A lysine on a helix of the Tindallia acylphosphatase, next to a loop and an exposed strand, marks the site addressed here by a nanobody. All structures and effects on binding below are the estimates of a structure prediction model, and none has been measured.

Target sequence: MPALHMIVRGTVQGVAFRYSTRERALDLNLEGWVRNRKDGSVEIFVQGDKEQVNLMKSWVKTGPSQAVIEDLTVSPQKRDESIHGFIVRATC

Starting nanobody: QVQLVESGGGLVQAGGSLRLSCAASGFTSSIYSMAWYRQAPGKEREWVAAIRVDDGYTRYADSVKGRFTISRDNAKNTVYLQMNSLKPEDTAVYYCNVLADVTEYRSRSYWGQGTQVTVSA

A model of the two together, with the target as the first chain:
Amino acid sequence: MPALHMIVRGTVQGVAFRYSTRERALDLNLEGWVRNRKDGSVEIFVQGDKEQVNLMKSWVKTGPSQAVIEDLTVSPQKRDESIHGFIVRATC
Amino acid sequence: QVQLVESGGGLVQAGGSLRLSCAASGFTSSIYSMAWYRQAPGKEREWVAAIRVDDGYTRYADSVKGRFTISRDNAKNTVYLQMNSLKPEDTAVYYCNVLADVTEYRSRSYWGQGTQVTVSA
Repeated sequence: MPALHMIVRGTVQGVAFRYSTRERALDLNLEGWVRNRKDGSVEIFVQGDKEQVNLMKSWVKTGPSQAVIEDLTVSPQKRDESIHGFIVRATC
Repeated sequence: QVQLVESGGGLVQAGGSLRLSCAASGFTSSIYSMAWYRQAPGKEREWVAAIRVDDGYTRYADSVKGRFTISRDNAKNTVYLQMNSLKPEDTAVYYCNVLADVTEYRSRSYWGQGTQVTVSA
């Protein structure tokens, strides 16, 4: 099952991006995490069914209504078998 | 040279209609979506509507649902916003946005300079 690492830049912090990401990921039965970065970006790791992972990537390109997406970088990753559920992680 | 040129803004009375256009040119990469945003004085920019290029799927903010329609002309790379039943709270600068897939691993937004819409009571 595929995994993606994503960095989202723009007006993406303080607009409920992390919590919307978690809600969407849970609706899609995806595992992973989301966190704010100190540089102002949002970082996402997501893994699961190929179709649902692609739907998550597409959702991130839009985001919640108050978000303004200016840049998205996607990196394929190996599945991390230690990750279960989908959580909001601490800012780093 | 990527260019996004908005037009069609102006002054209209409440209950009236306007049609905004945004012509996109100079893109060498695949356009993923085209969208409209707006910003009223003293407020943050907010999303209004979007259309996905590959299948034409449209989405709207709740505040405009049923009144605004986004559409696209594939041949001209032009997106439109038909705004009906306009209200004073729709007064804002409207911005065209394009999200382009510049590589299979990178997407980037491009913005127009905006067009003013003013709705008088």

Residues are numbered sequentially along each chain, without an antibody numbering scheme. All mutations are in the nanobody, and each candidate is compared with the parent sequence, the best design up to that point.

In the starting model, CDR3 runs alongside the target strand, with binder Tyr105, Ser107 and Ser109 making backbone hydrogen bonds to target Val74, Leu72 and Glu70, respectively. Binder Tyr32, Leu99 and Asp101 gather around the helix lysine, target Lys61, while framework Tyr37, Trp47 and Trp111 meet target Ser65 or Val68.

## Candidate 1

Arg59Lys + Asp101Trp is predicted to bind far worse than the starting parent. Arg59 in CDR2 only grazes target Thr62, whereas Asp101 in CDR3 forms a salt bridge with target Lys61. The candidate has no reliable pose. Replacing that acid with a bulky, neutral ring is the likelier cause, although the mutations are not separated.

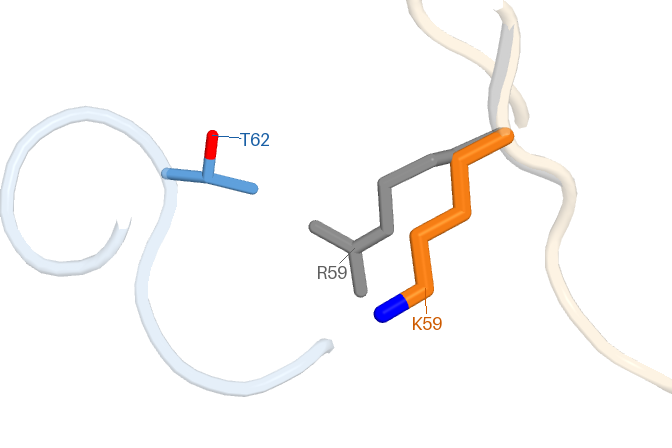
Arg59Lys near target Thr62, overlaid on the parent pose, with the old side chain gray, the new one orange and target residues blue. In every panel, a dashed line is a polar contact in that particular model; only those that persist from model to model count as bonds in the text.

## Candidate 2

Tyr32Leu + Ser33Gln, both in CDR1, is far superior by the score. Leu32 gives up the tyrosine's hydrogen bond to target Ser58 but still lies against target Lys61. Gln33 reaches the backbone of target Ile69 with a hydrogen bond, where the shorter serine has no stable contact.

The pose shifts: binder Tyr37 now packs against and hydrogen bonds to target Glu70, Trp47 moves from target Ser65 to Val68, and Leu99 leaves target Lys61. The gain may reflect this reseating as a whole. Both mutations enter the parent sequence.

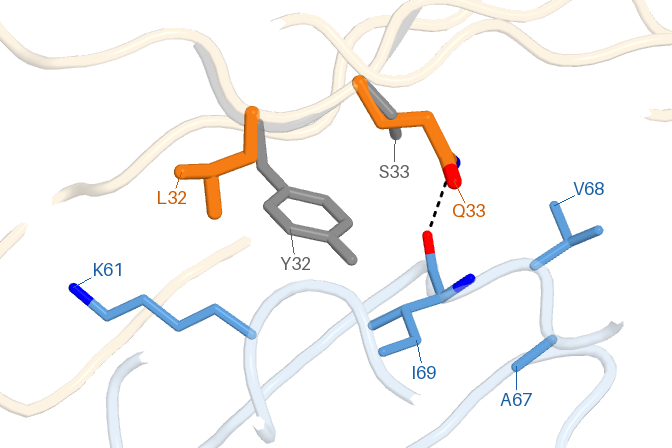
Tyr32Leu + Ser33Gln beside target Lys61, Ala67, Val68 and Ile69, with the old binder overlaid on the new pose.

## Candidate 3

With Leu32Tyr + Asp54Glu, predicted binding is much worse. Tyr32 rests on target Lys61 as leucine does, and Glu54 in CDR2 loses the aspartate's marginal contact with target Thr62. Elsewhere, binder Gln33, Tyr37 and Arg59 lose contacts with target Ile69, Glu70 and Gln66, respectively, suggesting a loosening that spreads beyond the mutated sites. The parent is retained.

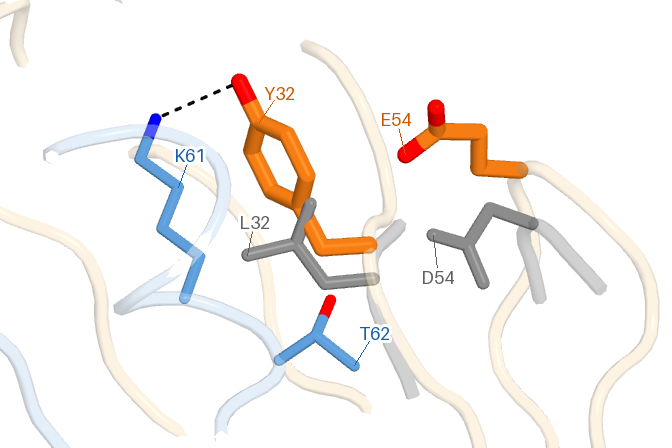
Leu32Tyr + Asp54Glu near target Lys61 and Thr62.

## Candidate 4

Leu99Val + Arg106Gly + Ser107Gln scores as far inferior. In the parent, Leu99 covers target Ile69 and Glu70, Arg106 forms a salt bridge with target Asp71, and Ser107 pairs with the backbone of target Leu72. No dependable pose emerges. Glycine removes a charge and adds flexibility to the paired stretch, which could contribute, but any of the three may be responsible.

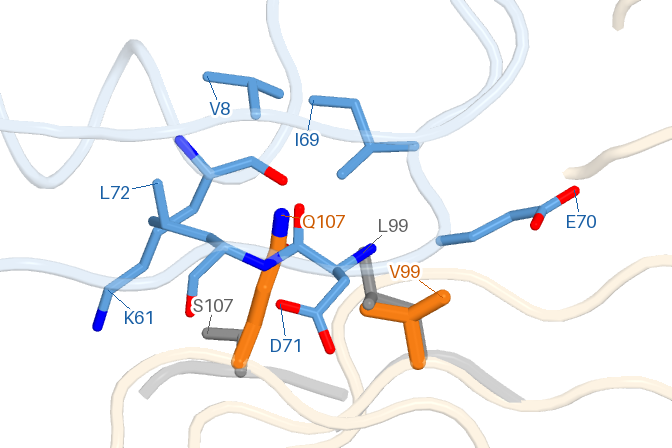
Ser107Gln and Leu99Val overlaid on the parent pose, near target Lys61 and Ile69 through Leu72.

## Candidate 5

Ala50Arg + Arg52Ile leaves predicted binding about the same. Ala50 scarcely reaches target Val68, while Arg50 packs against it and hydrogen bonds to the backbone of target Ser65 and Ala67. Ile52 keeps the contact with target Thr62 but cannot make the arginine's hydrogen bond to the target Gly63 backbone. Gain and loss in CDR2 may cancel, and the parent stays.

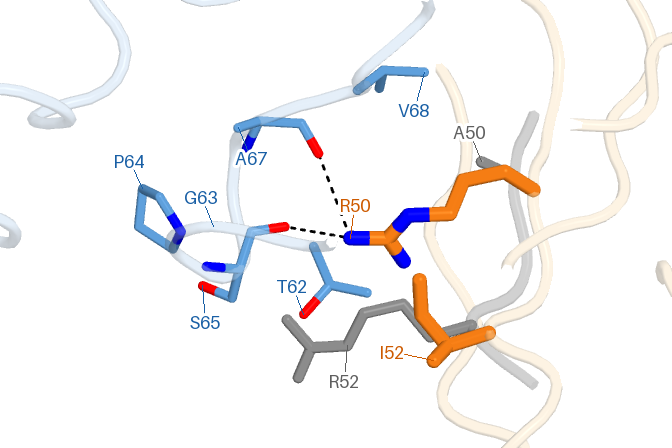
Arg52Ile and Ala50Arg beside target Thr62, Gly63, Ser65, Ala67 and Val68.

## Candidate 6

Leu32Phe + Arg108Leu + Ser109Ile is predicted to bind much worse, and its placement is uncertain. Parent Leu32 touches target Lys61, and Arg108 only skirts target Glu70 and Asp71. Ser109 hydrogen bonds to the target Glu70 backbone through both its main chain and its hydroxyl. Isoleucine lacks that hydroxyl and is bulkier, one plausible source of the loss.

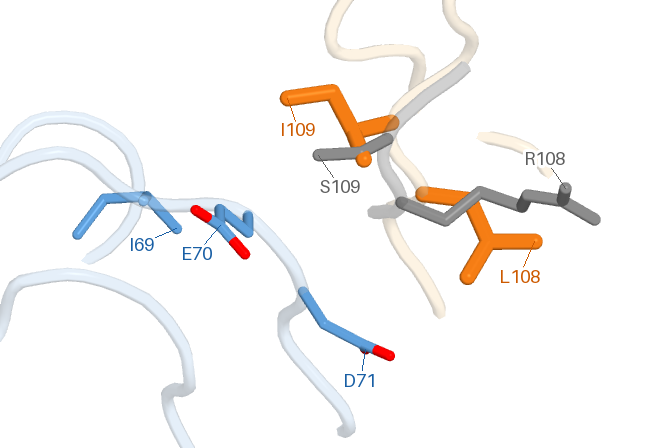
Ser109Ile and Arg108Leu near target Ile69, Glu70 and Asp71.

## Candidate 7

By the score, Tyr57Arg + Arg59Lys is level with the parent, which is kept. Binder Tyr57 lies on target Ser65, but Arg57 finds no lasting partner. Lys59 preserves the arginine's hydrogen bond to the target Ser65 backbone, adds one to Ala67, and packs on Ser65 instead of Gln66. Either basic side chain seems suited to this loop's carbonyls, which strengthens the suspicion of Asp101Trp in candidate 1.

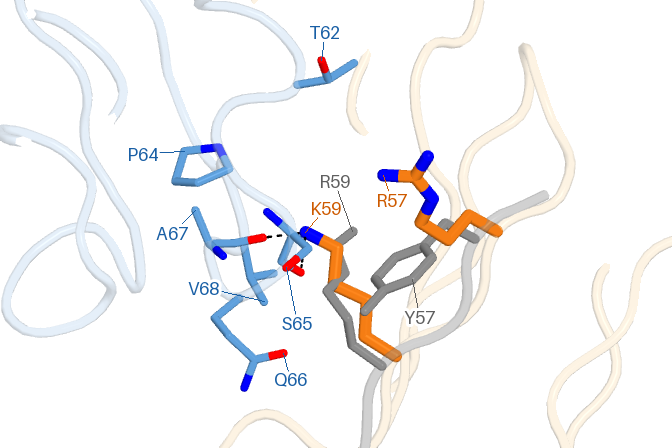
Arg59Lys and Tyr57Arg along target Pro64 through Val68.

## Candidate 8

Leu32Tyr + Tyr105Leu is far inferior by the score. Tyr32 stays against target Lys61 and adds a hydrogen bond to it. Leu105 retains both the backbone pairing with target Val74 and the packing against Val74 and Pro76. The contacts do not explain the drop, though an aromatic ring may cover the proline better. The parent is unchanged.

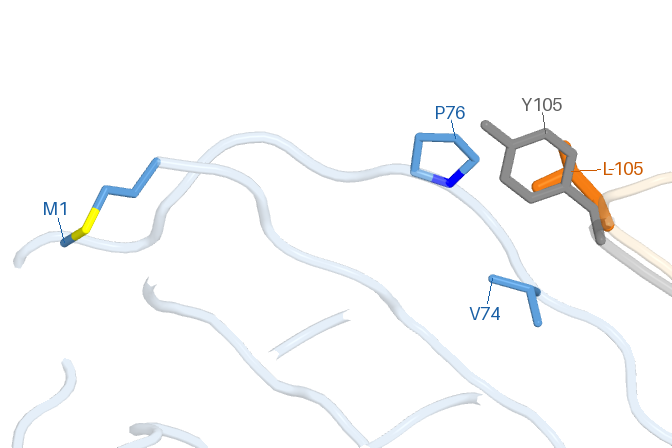
Tyr105Leu near target Met1, Val74 and Pro76.

## Candidate 9

For Tyr105Asp + Arg106Asp + Ser109Met, the prediction is far worse binding, with no settled pose. The mutations remove the ring over target Val74 and Pro76, the positive partner of target Asp71, and the hydroxyl at target Glu70. Adding two acids beside an already acidic strand probably introduces repulsion as well.

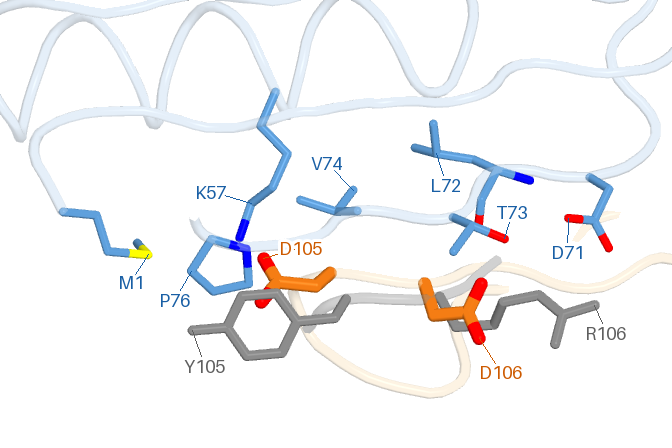
Tyr105Asp and Arg106Asp overlaid on the parent pose, near target Lys57, Asp71, Thr73, Val74 and Pro76.

## Candidate 10

Leu32Tyr + Leu99Gly + Arg106Tyr is predicted to bind about as well as the parent and is not adopted. Tyr32 remains on target Lys61, Gly99 relinquishes target Ile69 and Glu70, and Tyr106 replaces the salt bridge to target Asp71 with a hydrogen bond and packing.

The pose shifts. Binder Gln33 moves from target Ile69 to Thr62 and Tyr37 releases target Glu70, while Trp47 and Arg108 gain contacts with target Ser65 and Asp71. Thus Tyr32 can be accommodated, and neither Leu99 nor the Arg106 salt bridge appears indispensable.

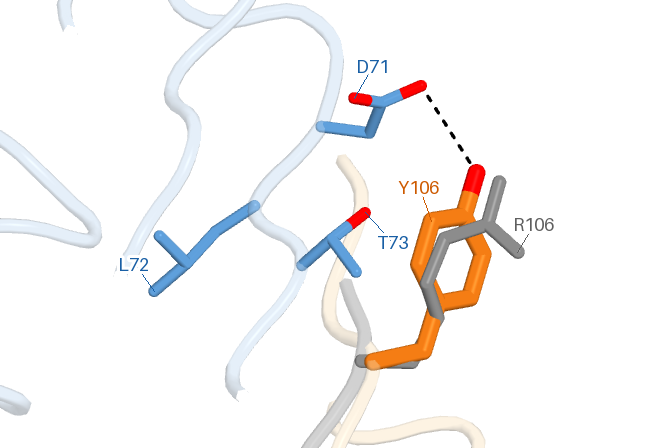
Arg106Tyr beside target Asp71, Leu72 and Thr73.

## Candidate 11

Arg52Asn + Tyr105Lys proves far inferior by the score, and the model cannot place it with confidence. Parent Arg52 contacts target Thr62 and Gly63, while Tyr105 covers target Val74 and Pro76. Since candidate 5 tolerates losing Arg52, a charged side chain on that nonpolar patch is the stronger suspect, although Asn52 is not tested alone.

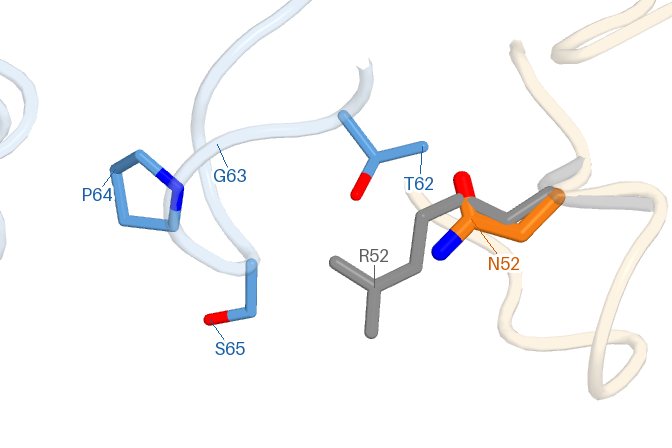
Arg52Asn overlaid on the parent pose, beside target Thr62 through Ser65.

## Candidate 12

Predicted binding is far worse with Leu32Val + Leu99Ile + Ser109Ile. The original residues contact target Lys61, Ile69 and Glu70, and the candidate yields no reliable pose. All three replacements branch close to the backbone and may fit poorly here. Ser109Ile is shared with candidate 6, again accompanied by other mutations.

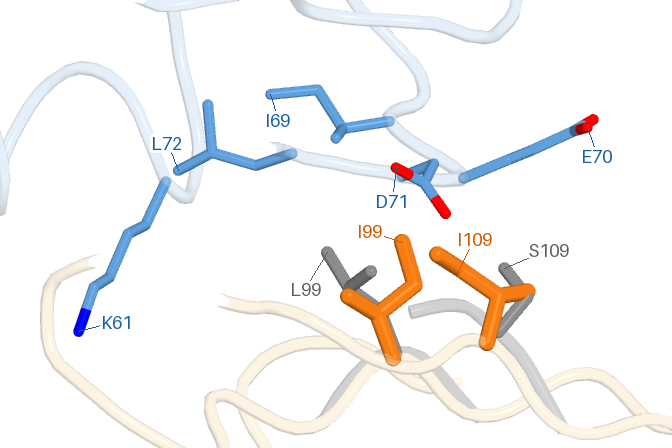
Ser109Ile and Leu99Ile overlaid on the parent pose, near target Lys61 and Ile69 through Leu72.

## Candidate 13

Tyr105Asn + Ser109Glu is also predicted to bind much worse, without a convincing pose. The parent residues hold opposite ends of the paired stretch, at target Val74 and Glu70. Asparagine offers little nonpolar surface for target Pro76, and glutamate would bring like charges together at target Glu70, so both ends may suffer.

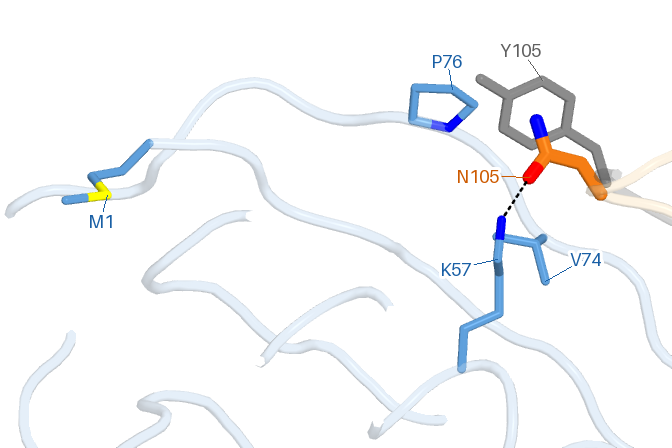
Tyr105Asn near target Met1, Lys57, Val74 and Pro76.

## Candidate 14

Ser107Val + Arg108Lys is superior by the score. Val107 keeps the backbone pairing with target Leu72 and adds packing against Leu72 and Lys61. Lys108, like the arginine, only brushes target Glu70 and Asp71. Binder Asp101 gains packing on target Lys61, while Arg59 loses it on target Gln66. Valine suits strands and may fill a small nonpolar gap, but its effect is not isolated. This candidate becomes the parent sequence.

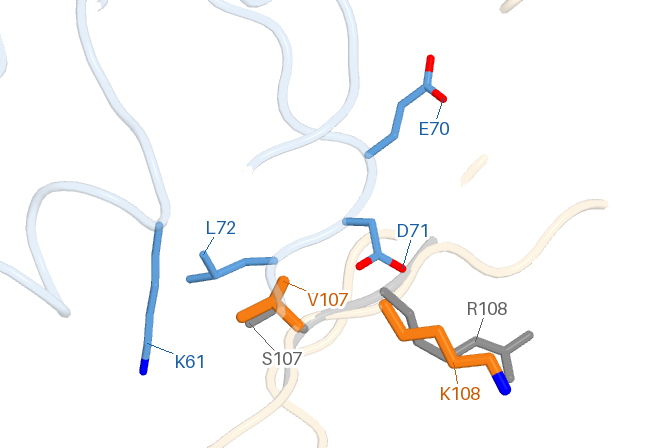
Ser107Val + Arg108Lys near target Lys61, Glu70, Asp71 and Leu72.

## Candidate 15

Tyr105Asp + Arg106Glu + Val107Ser is predicted to bind far worse than the new parent, which stays. Asp105 keeps its hold on target Val74 and forms a salt bridge with target Lys57, but loses target Pro76. Glu106 forfeits the salt bridge to target Asp71, and Ser107 keeps only its backbone pairing. Binder Asp101 and Glu104 also lose contacts with target Lys61 and Lys57. The new salt bridge apparently cannot offset these losses.

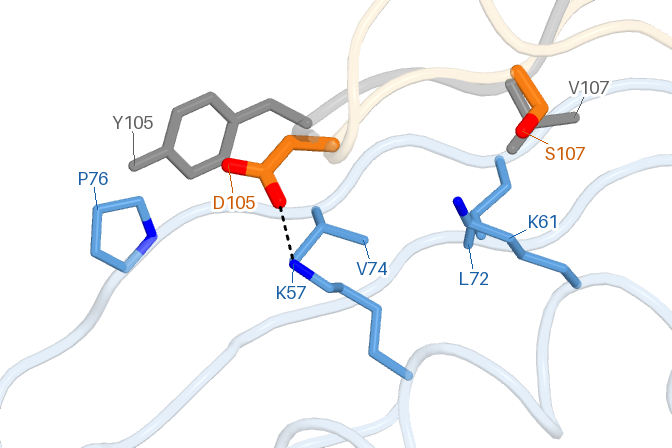
Tyr105Asp and Val107Ser near target Lys57, Lys61, Leu72, Val74 and Pro76.

## Candidate 16

Leu99Phe + Thr103Asn + Val107Ser is predicted to bind better. Phe99 extends the leucine's coverage of target Ile69 and Glu70 to Asp71. Position 103 has no stable target contact before or after. Ser107 surrenders the valine's packing but remains paired with target Leu72, and binder Arg59 regains target Gln66. The broader ring is the likeliest contributor, and valine at 107 is evidently not required. All three mutations are carried forward.

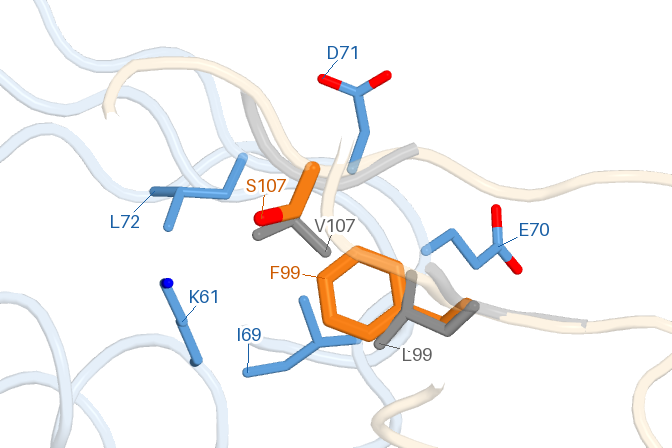
Leu99Phe and Val107Ser near target Lys61 and Ile69 through Leu72.

## Final design and preferences of the site

Candidate 16 is the best overall, with a confidently modelled interface and far better predicted binding than the start. Its net mutations are Tyr32Leu + Ser33Gln + Leu99Phe + Thr103Asn + Arg108Lys.

Final nanobody: QVQLVESGGGLVQAGGSLRLSCAASGFTSSILQMAWYRQAPGKEREWVAAIRVDDGYTRYADSVKGRFTISRDNAKNTVYLQMNSLKPEDTAVYYCNVFADVNEYRSKSYWGQGTQVTVSA

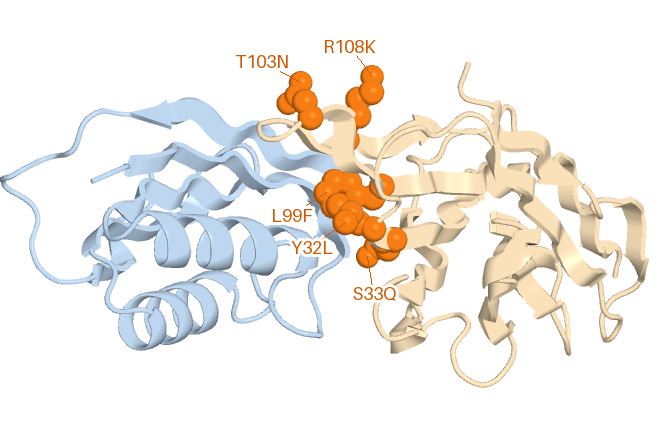
The final complex, with the target pale blue, the binder pale orange and side chains that differ from the start as orange spheres.

The predictions favor a CDR3 whose backbone pairs with target Glu70, Leu72 and Val74. Along it, they favor tyrosine at binder position 105 over target Val74 and Pro76, arginine or possibly tyrosine at 106 facing target Asp71, serine or valine at 107, and a small hydroxyl-bearing serine at 109. Phe99 and Tyr37 cover the region around target Glu70, and Gln33 reaches the target Ile69 backbone.

Beside the strand, the favored arrangement meets target Lys61 with nonpolar Leu32 and acidic Asp101, sets Trp47 on target Val68, and offers the target loop a basic hydrogen bond donor at 59. CDR2 otherwise tolerates some exchange.

The predictions disfavor acids at 105, 106 or 109, replacement of Tyr105, larger side chains at 109, and tryptophan in place of Asp101. Each of these preferences is inferred from mutations made in combination.